Mutating a nanobody against an AraC effector-binding domain-containing protein from Macrococcus

Target sequence: MRGGRIVNYHEVSVEAITLVGECVHYETASEARRSIQSYWQDFKARGKAEALESYRNQQIDGFVGVLIPKPNDRLDYMIAVSSDQDPVEFETRKLPAGRYLIFEAEGPLPFKLREVMDAIHHDFLPKSSYNLREAPIMEHYPSGDTQSADYLSEIWIPVE

Starting nanobody, numbered sequentially along the chain: QVQLQESGGGLVAAGGSLRLSCAASGNIRRLAVIGWYRQAPGKERELVASIVRAGITNYADSVKGRFTISRDNAKNTVYLAMASLKPEDTAVYYCAAIGTKKNVEDVDNPNAYDYWGQGTQVTVSS

Predicted starting complex, target first:
Amino acid sequence: MRGGRIVNYHEVSVEAITLVGECVHYETASEARRSIQSYWQDFKARGKAEALESYRNQQIDGFVGVLIPKPNDRLDYMIAVSSDQDPVEFETRKLPAGRYLIFEAEGPLPFKLREVMDAIHHDFLPKSSYNLREAPIMEHYPSGDTQSADYLSEIWIPVE
Amino acid sequence: QVQLQESGGGLVAAGGSLRLSCAASGNIRRLAVIGWYRQAPGKERELVASIVRAGITNYADSVKGRFTISRDNAKNTVYLAMASLKPEDTAVYYCAAIGTKKNVEDVDNPNAYDYWGQGTQVTVSS
């Protein structure tokens, strides 16, 4: 069997980010993987996506999903936008300036994003010389048809 | 295939301002990176500013605080607003872009860019 899959990425230095959004807590990463798509659907159905977008600044275009590891295989997940505001109806999280590898995932959600995420962790990172920073992994979701074969989402891996 | 066309260059006095425009023939939301490079006579091309698909911007140290890159997706246009211009900013300015499905280890490396405009001259008089 041949080695790992090919993933496309580019390296970017990013200024400090203030994120505004809603956070949910999962007991395991496995539960999160099963539940995140339904959470997005519920988030949109509650009108939260429109409310959140009204606070977005110009630093990051669109929405991000923020994967925050916790002890004992727990995971917090945050649907967020970059913002200069601190609205009472949402939580605020500040991320320091740093470098990211931005991997492209072309294809329908959630399958293609999951496939690229798995390839990053299973195939790319073990073979790379990059050192991970202690910062959350971010998923970038531009507007568009998420079921399209040419939908472009991104995974942001924090590196030193 | 994407074509890039710069406009807005010219002659300006030191301390002045200019805004460059880069019109793209295709959907700029499909481009991984769009940036401005400049080349002064006898010098290598250098990155001035870039904007990635997600909207994150990056600037050369020599222009931070004076130049602003921005994007209008509806008009398929990227802008470079230049303020407090210095004679050292005199150069040909190029719009450049990186397409999708490409591994790029360094977006500051001009060899990573797939598409280039023809360039527009900016001359800053002392």
């Amino acid at each position: 069997m041949r080695g790992g899959r090919i993933v496309n990425y580019h390296e970017v230095s990013v200024e400090a980010i203030t994120l505004v959004g809603e956070c949910v807590h999962y007991e395991t990463a496995s539960e999160a993987r099963r539940s995140i798509q339904s959470y997005w659907q519920d988030f949109k159905a509650r009108g939260k996506a429109e409310a959140l977008e009204s606070y977005r600044n110009q630093q990051i275009d669109g929405f991000v999903g923020v994967l925050i590891p916790k002890p004992n295989d727990r995971l917090d997940y945050m649907i967020a936008v970059s913002s200069d505001q601190d609205p009472v109806e949402f939580e605020t999280r500040k991320l320091p300036a740093g470098r990211y590898l931005i991997f492209e995932a072309e294809g329908p959600l959630p399958f293609k994003l999951r496939e690229v995420m798995d390839a990053i962790h299973h195939d790319f990172l073990p073979k790379s010389s990059y050192n991970l920073r202690e910062a959350p992994i971010m998923e970038h979701y531009p507007s568009g048809d998420t079921q399209s074969a040419d939908y472009l989402s991104e995974i942001w891996i924090p590196v030193e | 295939q994407v074509q890039l066309q710069e406009s807005g260059g010219g002659l300006v006095a030191a301390g002045g301002s200019l805004r460059l425009s880069c019109a793209a023939s295709g959907n700029i939301r499909r481009l991984a990176v769009i940036g401005w490079y400049r080349q002064a006579p006898g010098k290598e091309r250098e990155l001035v500013a870039s904007i990635v698909r997600a909207g994150i911007t990056n600037y050369a140290d020599s222009v931070k605080g004076r130049f602003t890159i921005s994007r209008d997706n509806a008009k398929n246009t990227v802008y470079l607003a230049m303020a407090s211009l210095k004679p050292e900013d005199t150069a040909v300015y190029y719009c450049a872009a990186i397409g999708t499905k490409k591994n790029v280890e360094d977006v500051d490396n001009p060899n990573a860019y797939d598409y280039w405009g023809q360039g527009t001259q900016v001359t800053v008089s002392s």

All structures and binding outcomes here were computed from models of the complex, not measured.

1. The nanobody received methionine in place of Ala32, tyrosine in place of Arg53, valine in place of Ala54 and arginine in place of Lys102. Arg53 had formed salt bridges with target Glu104 and Glu154, Ala54 had packed against target His140 and Trp156, and the other two had made only faint contact. The combination was predicted to destabilize the complex and gave no reliable pose. Lost charge pairing or crowding may have contributed.

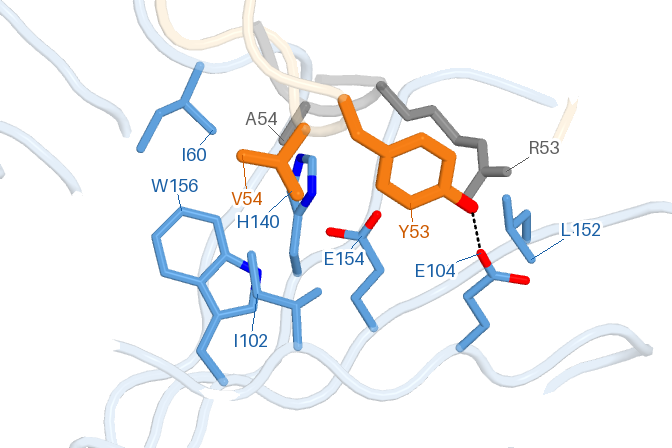
Mutations at binder positions 53 and 54 near target Glu104, His140, Glu154 and Trp156, with old side chains gray, new ones orange and target residues blue. In every panel, a dashed line is a polar contact in that particular model; the text goes by what most predictions agree on, which may be fewer bonds.

2. Lysine was put in place of Glu105, a CDR3 residue that grazed target Glu11. Predicted stability was essentially unchanged, so the parent sequence stayed. The lysine only brushed target Tyr9, Glu11 and Tyr130, probably too loosely for its charge to matter.

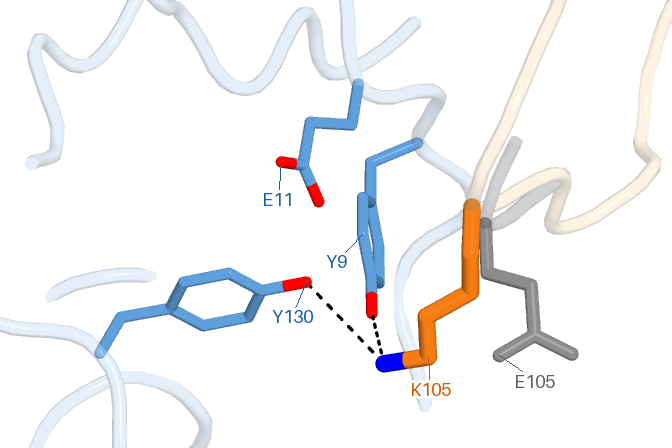
Lysine in place of Glu105, with target Tyr9, Glu11 and Tyr130.

3. Valine went in place of Ile56 in CDR2, which had packed against target Val14, Gln59, Ile60 and Trp156 and shared a backbone hydrogen bond with Gln59. Predicted to stabilize the complex, this mutant became the parent sequence. Valine kept only the Val14 and Trp156 contacts, but binder Arg29 gained a salt bridge to target Asp61 and binder Val107 packed against target Val12. The smaller side chain may have let the nanobody settle differently.

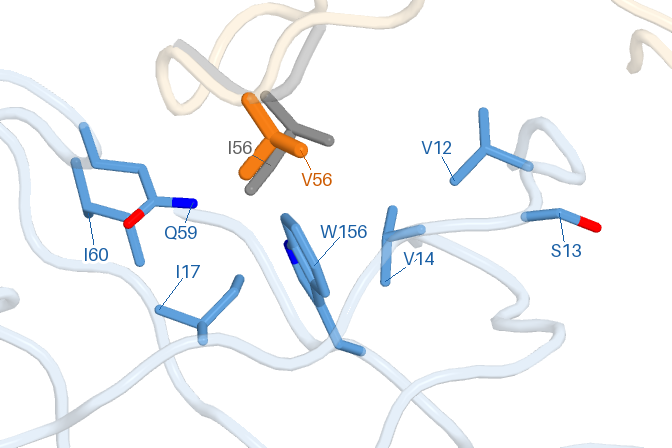
Valine in place of Ile56, with target Val14, Gln59, Ile60 and Trp156.

4. This mutant had isoleucine in place of Val52, which skimmed target Val12, and tyrosine in place of Val56, which lay against target Val14 and Trp156. The pair was predicted to stabilize the complex and was carried forward. Ile52 reached Trp156, while Tyr56 packed against target Val14 and Ile17 and hydrogen-bonded to the backbones of Glu15 and Gln59. Better coverage of this hydrophobic patch plausibly outweighed the loss of binder Arg29's salt bridge.

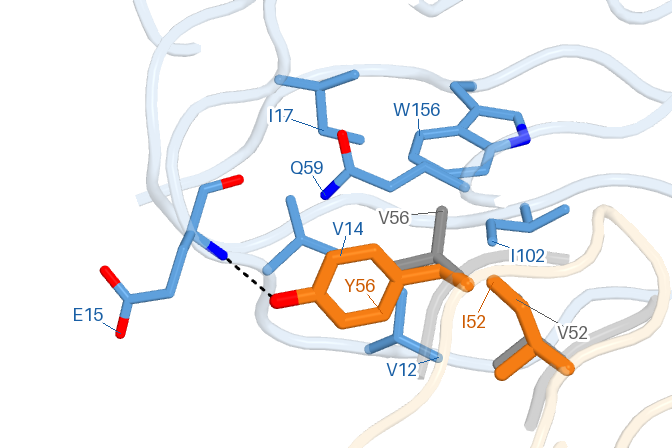
Isoleucine at 52 and tyrosine at 56, with target Val14, Glu15, Ile17 and Trp156.

5. Glutamine was tried in place of Ala54, which sat against target Ile60 and His140 and made a backbone hydrogen bond with Asp61. A large destabilization was predicted, and the mutant was dropped. No dependable pose emerged, suggesting too little room for the longer side chain.

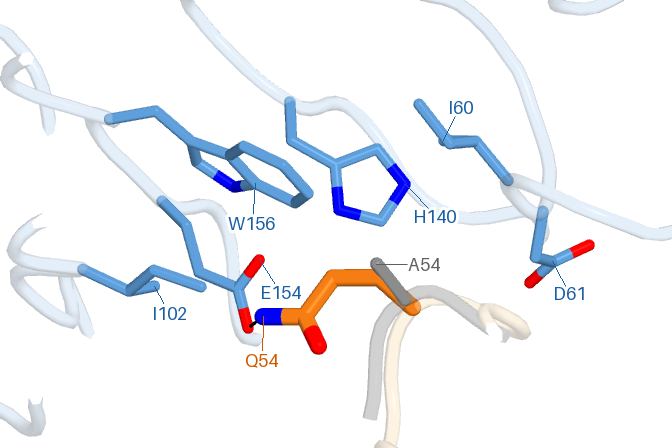
Glutamine in place of Ala54, with target Ile60, Asp61 and His140.

6. Lysine was introduced in place of Asn58, a CDR2 residue with no lasting target contact. The mutation was predicted to stabilize the complex and joined the parent sequence. Lys58 hydrogen-bonded to the backbone of target Ser13, probably because its long side chain spanned a gap that asparagine could not.

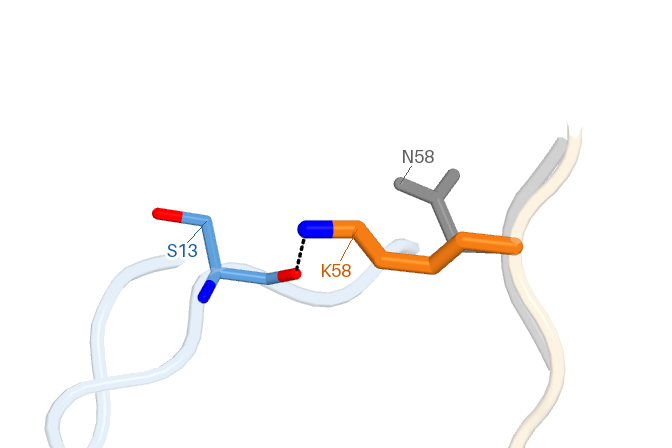
Lysine in place of Asn58, with target Ser13.

7. Isoleucine went in place of Tyr56, which touched target Val14, Glu15, Ile17 and Gln59. This was predicted to destabilize the complex, and tyrosine stayed. Isoleucine added packing against target Ile60 and Trp156 but lost the hydrogen bond to Glu15, which may have been worth more in this setting.

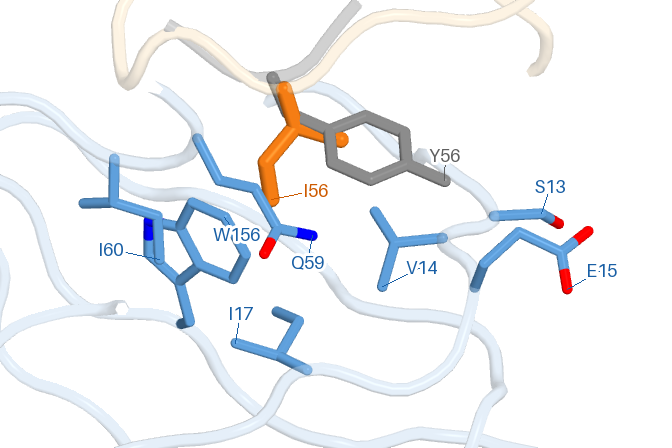
Isoleucine in place of Tyr56, with target Val14, Glu15, Ile17, Ile60 and Trp156.

8. Serine was put in place of Asn103 in CDR3, which packed against target Tyr9 and hydrogen-bonded to its backbone. The prediction was a less stable complex, so asparagine remained. Serine hardly reached Tyr9, binder Arg30 lost its hydrogen bond to target Asp150, and binder Asp106 came near the like-charged target Glu11. The loop seemed less well anchored in this mutant.

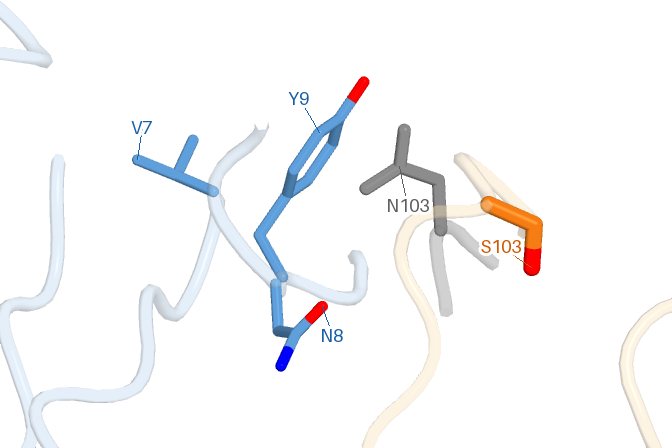
Serine in place of Asn103, with target Val7, Asn8 and Tyr9.

9. Isoleucine in place of Tyr56 was combined with lysine in place of Glu105. The tyrosine had lain against target Val14 and Ile17, and the glutamate loosely beside target Tyr9, Glu11 and Tyr130. Predicted stability held level, and neither mutation was kept. Ile56 packed against target Val14, Gln59, Ile60 and Trp156, while binder Lys58 lost its hydrogen bond. New hydrogen bonds from Lys105 to Tyr9 and Tyr130 perhaps offset the cost of replacing Tyr56.

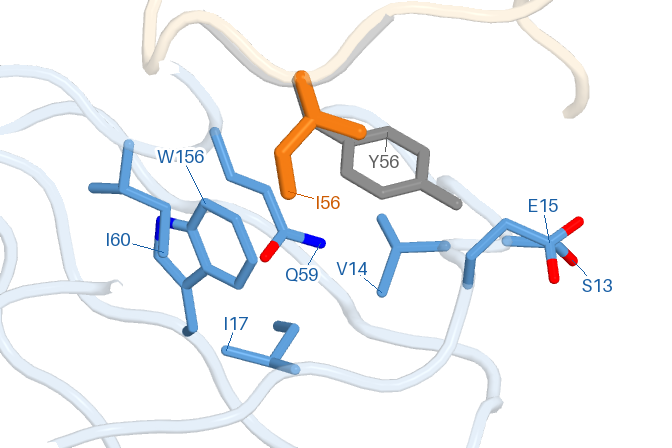
Isoleucine in place of Tyr56, with target Val14, Gln59, Ile60 and Trp156.

10. The mutations were asparagine in place of Arg29, serine in place of Arg53, isoleucine in place of Tyr56 and aspartate in place of Gly99. Arg29 had paired with target Asp61 and Arg53 with target Glu104 and Glu154, while Tyr56 covered target Val14 and Gly99's backbone hydrogen-bonded to target His10. The set was predicted to destabilize the complex greatly and was discarded. It had no reliable pose, possibly because losing two arginines and adding an acid suited this acidic surface poorly.

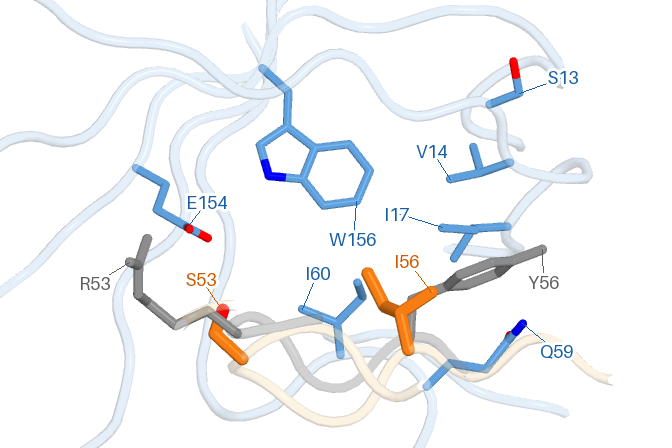
Isoleucine at 56 and serine at 53, laid onto the parent sequence's pose, with target Val14, Glu154 and Trp156.

11. Methionine was tried in place of Ala54, which touched target His140 and the backbone of Asp61. The complex was predicted to be far less stable, and alanine stayed. The model found no convincing pose. Since polar glutamine and nonpolar methionine fared alike, size was the likely problem.

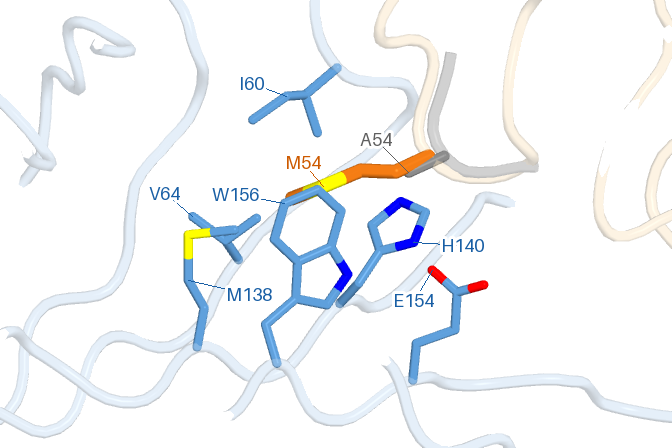
Methionine in place of Ala54, with target Ile60, Met138, His140 and Trp156.

12. This mutant carried threonine in place of Ile52, tyrosine in place of Arg53, phenylalanine in place of Tyr56 and isoleucine in place of Val104. On the target, the old residues had respectively contacted Trp156, the Glu104 and Glu154 pair, the Val14 patch, and Tyr9 through Glu11. Strong destabilization was predicted, leaving the parent sequence unchanged. Without a trustworthy pose the cause was unclear, though Arg53's salt bridges had again been removed.

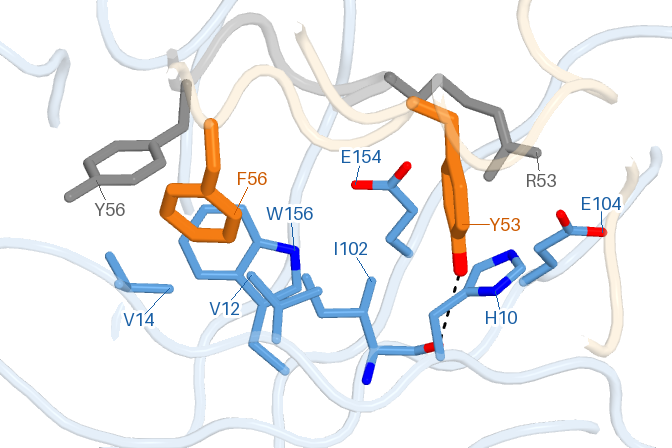
Phenylalanine at 56 and tyrosine at 53, with target Val14, Glu104, Glu154 and Trp156.

13. Asparagine went in place of both Arg29 and Asp108, valine in place of Tyr56 and threonine in place of Gly99. Arg29, Tyr56 and Gly99 had engaged target Asp61, the Val14 patch and His10 respectively, while Asp108 had no stable contact. These mutations were predicted to destabilize the complex severely and were not kept. Of the new residues only Val56 held a contact, its backbone bond to target Gln59, and binder Lys58 let go of target Ser13. The accumulated losses probably explained the result.

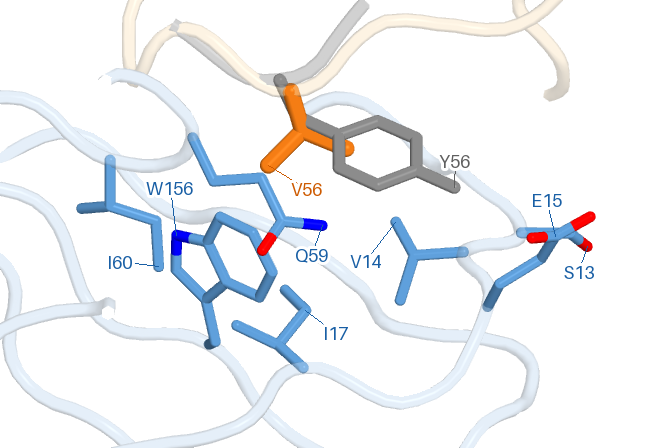
Valine in place of Tyr56, with target Val14, Glu15, Ile17 and Gln59.

14. Lysine in place of Glu105, still loosely beside target Tyr9, Glu11 and Tyr130, was tested alone on the current parent sequence. It was predicted to leave stability about the same and was not adopted. A new hydrogen bond to Tyr130 apparently added little.

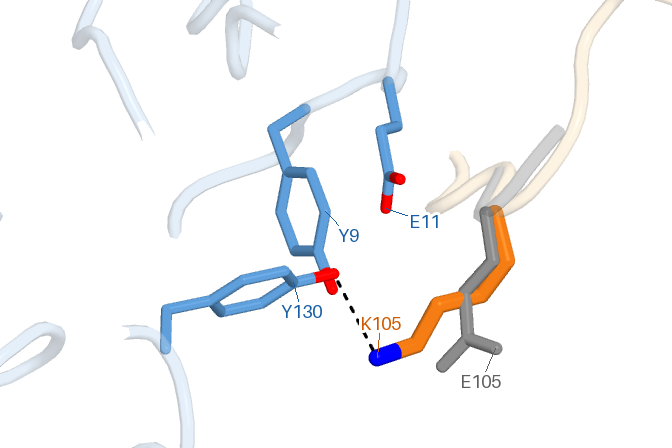
Lysine in place of Glu105, with target Tyr9, Glu11 and Tyr130.

15. Isoleucine went in place of both Tyr56 and Thr100, serine in place of Asn103 and lysine in place of Glu105. Tyr56 had covered target Val14 and Ile17, Asn103 had held target Tyr9, and Thr100 and Glu105 had only grazed the target, Thr100 at Glu104. Together they were predicted to stabilize the complex, giving a new parent sequence. Ile100 packed against target Glu104 and Leu152, Ile56 regained target Ile60 and Trp156, and Ser103 hydrogen-bonded to target Asn8 and Tyr9. Lys105 stayed peripheral, and binder Arg53 lost its salt bridge to Glu104. Ile100 was a plausible contributor, since none of the others had helped alone, but it was never isolated.

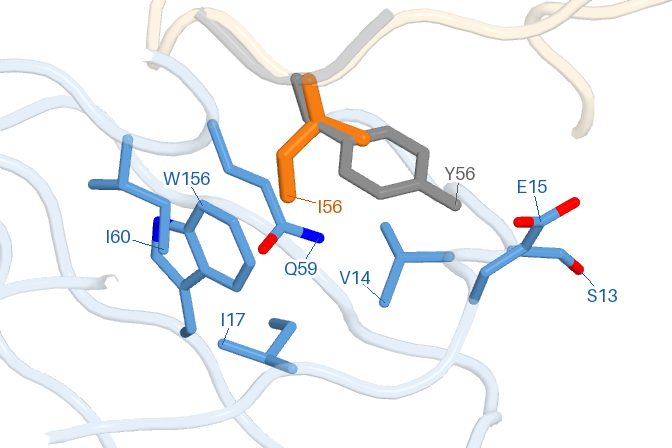
Isoleucine in place of Tyr56, with target Val14, Gln59, Ile60 and Trp156.

16. Asparagine was put in place of both Ala32 and Gly55, tyrosine in place of Ile100 and isoleucine in place of Val107. On the target, Ala32 had packed against His10, Ile100 against Glu104 and Leu152, and Val107 against Val12, while Gly55 skimmed Gln58 and Gln59. Predicted to destabilize the complex markedly, the mutant was set aside. It lacked a credible pose, and since every replacement was larger, crowding was a reasonable guess.

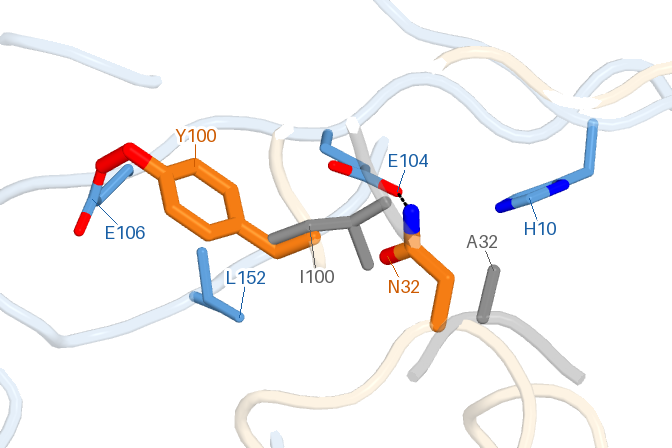
Tyrosine at 100 and asparagine at 32, with target His10, Glu104 and Leu152.

17. Lysine went in place of Ser103, which hydrogen-bonded to target Asn8 and the backbone of Tyr9. The predicted destabilization was large, and serine was retained. Lysine still packed against Tyr9 but made neither hydrogen bond, suggesting that a short polar side chain fitted this spot better.

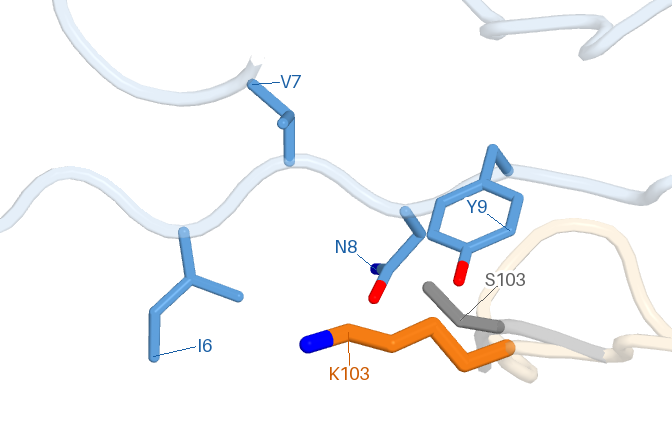
Lysine in place of Ser103, with target Asn8 and Tyr9.

The best design was mutant 15, predicted to form a far more stable complex than the starting nanobody. It carried Ile52, Lys58, Ile100, Ser103 and Lys105, with position 56 back at isoleucine.

Final sequence: QVQLQESGGGLVAAGGSLRLSCAASGNIRRLAVIGWYRQAPGKERELVASIIRAGITKYADSVKGRFTISRDNAKNTVYLAMASLKPEDTAVYYCAAIGIKKSVKDVDNPNAYDYWGQGTQVTVSS

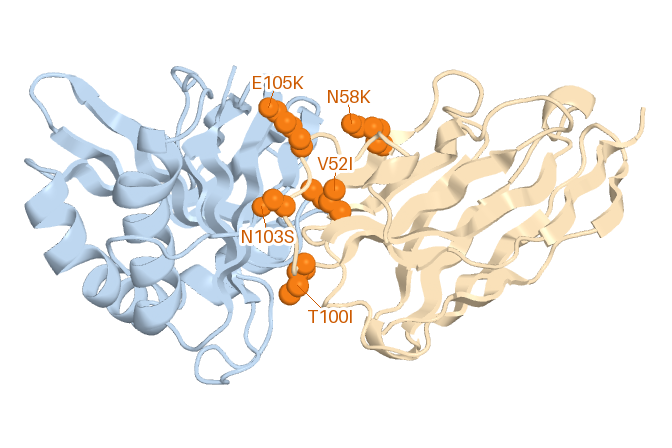
The final complex, with the target pale blue, the binder pale orange and side chains that differ from the start as orange spheres.

The predictions favor a CDR2 that covers the target's hydrophobic patch around Val14 and Trp156, with isoleucine at binder position 52 and isoleucine or tyrosine at 56, depending on the surrounding sequence. They favor a small alanine at 54 beside target Asp61, and lysine at 58 to reach the backbone of Ser13. Target Glu154 and Glu106 appear to want positive partners, supplied by binder Arg53, Arg30 and Lys101.

In CDR3, the models favor backbone hydrogen bonds along target Asn8 to Glu11, supported by a short polar residue at binder position 103. Serine worked there only alongside other mutations, including isoleucine at 100 against target Leu152, while position 105 accepted either charge. The clearest things to avoid are bulk at 54 and lysine at 103. Replacing Arg53 or Gly99 also looks risky, though both were changed only in combinations.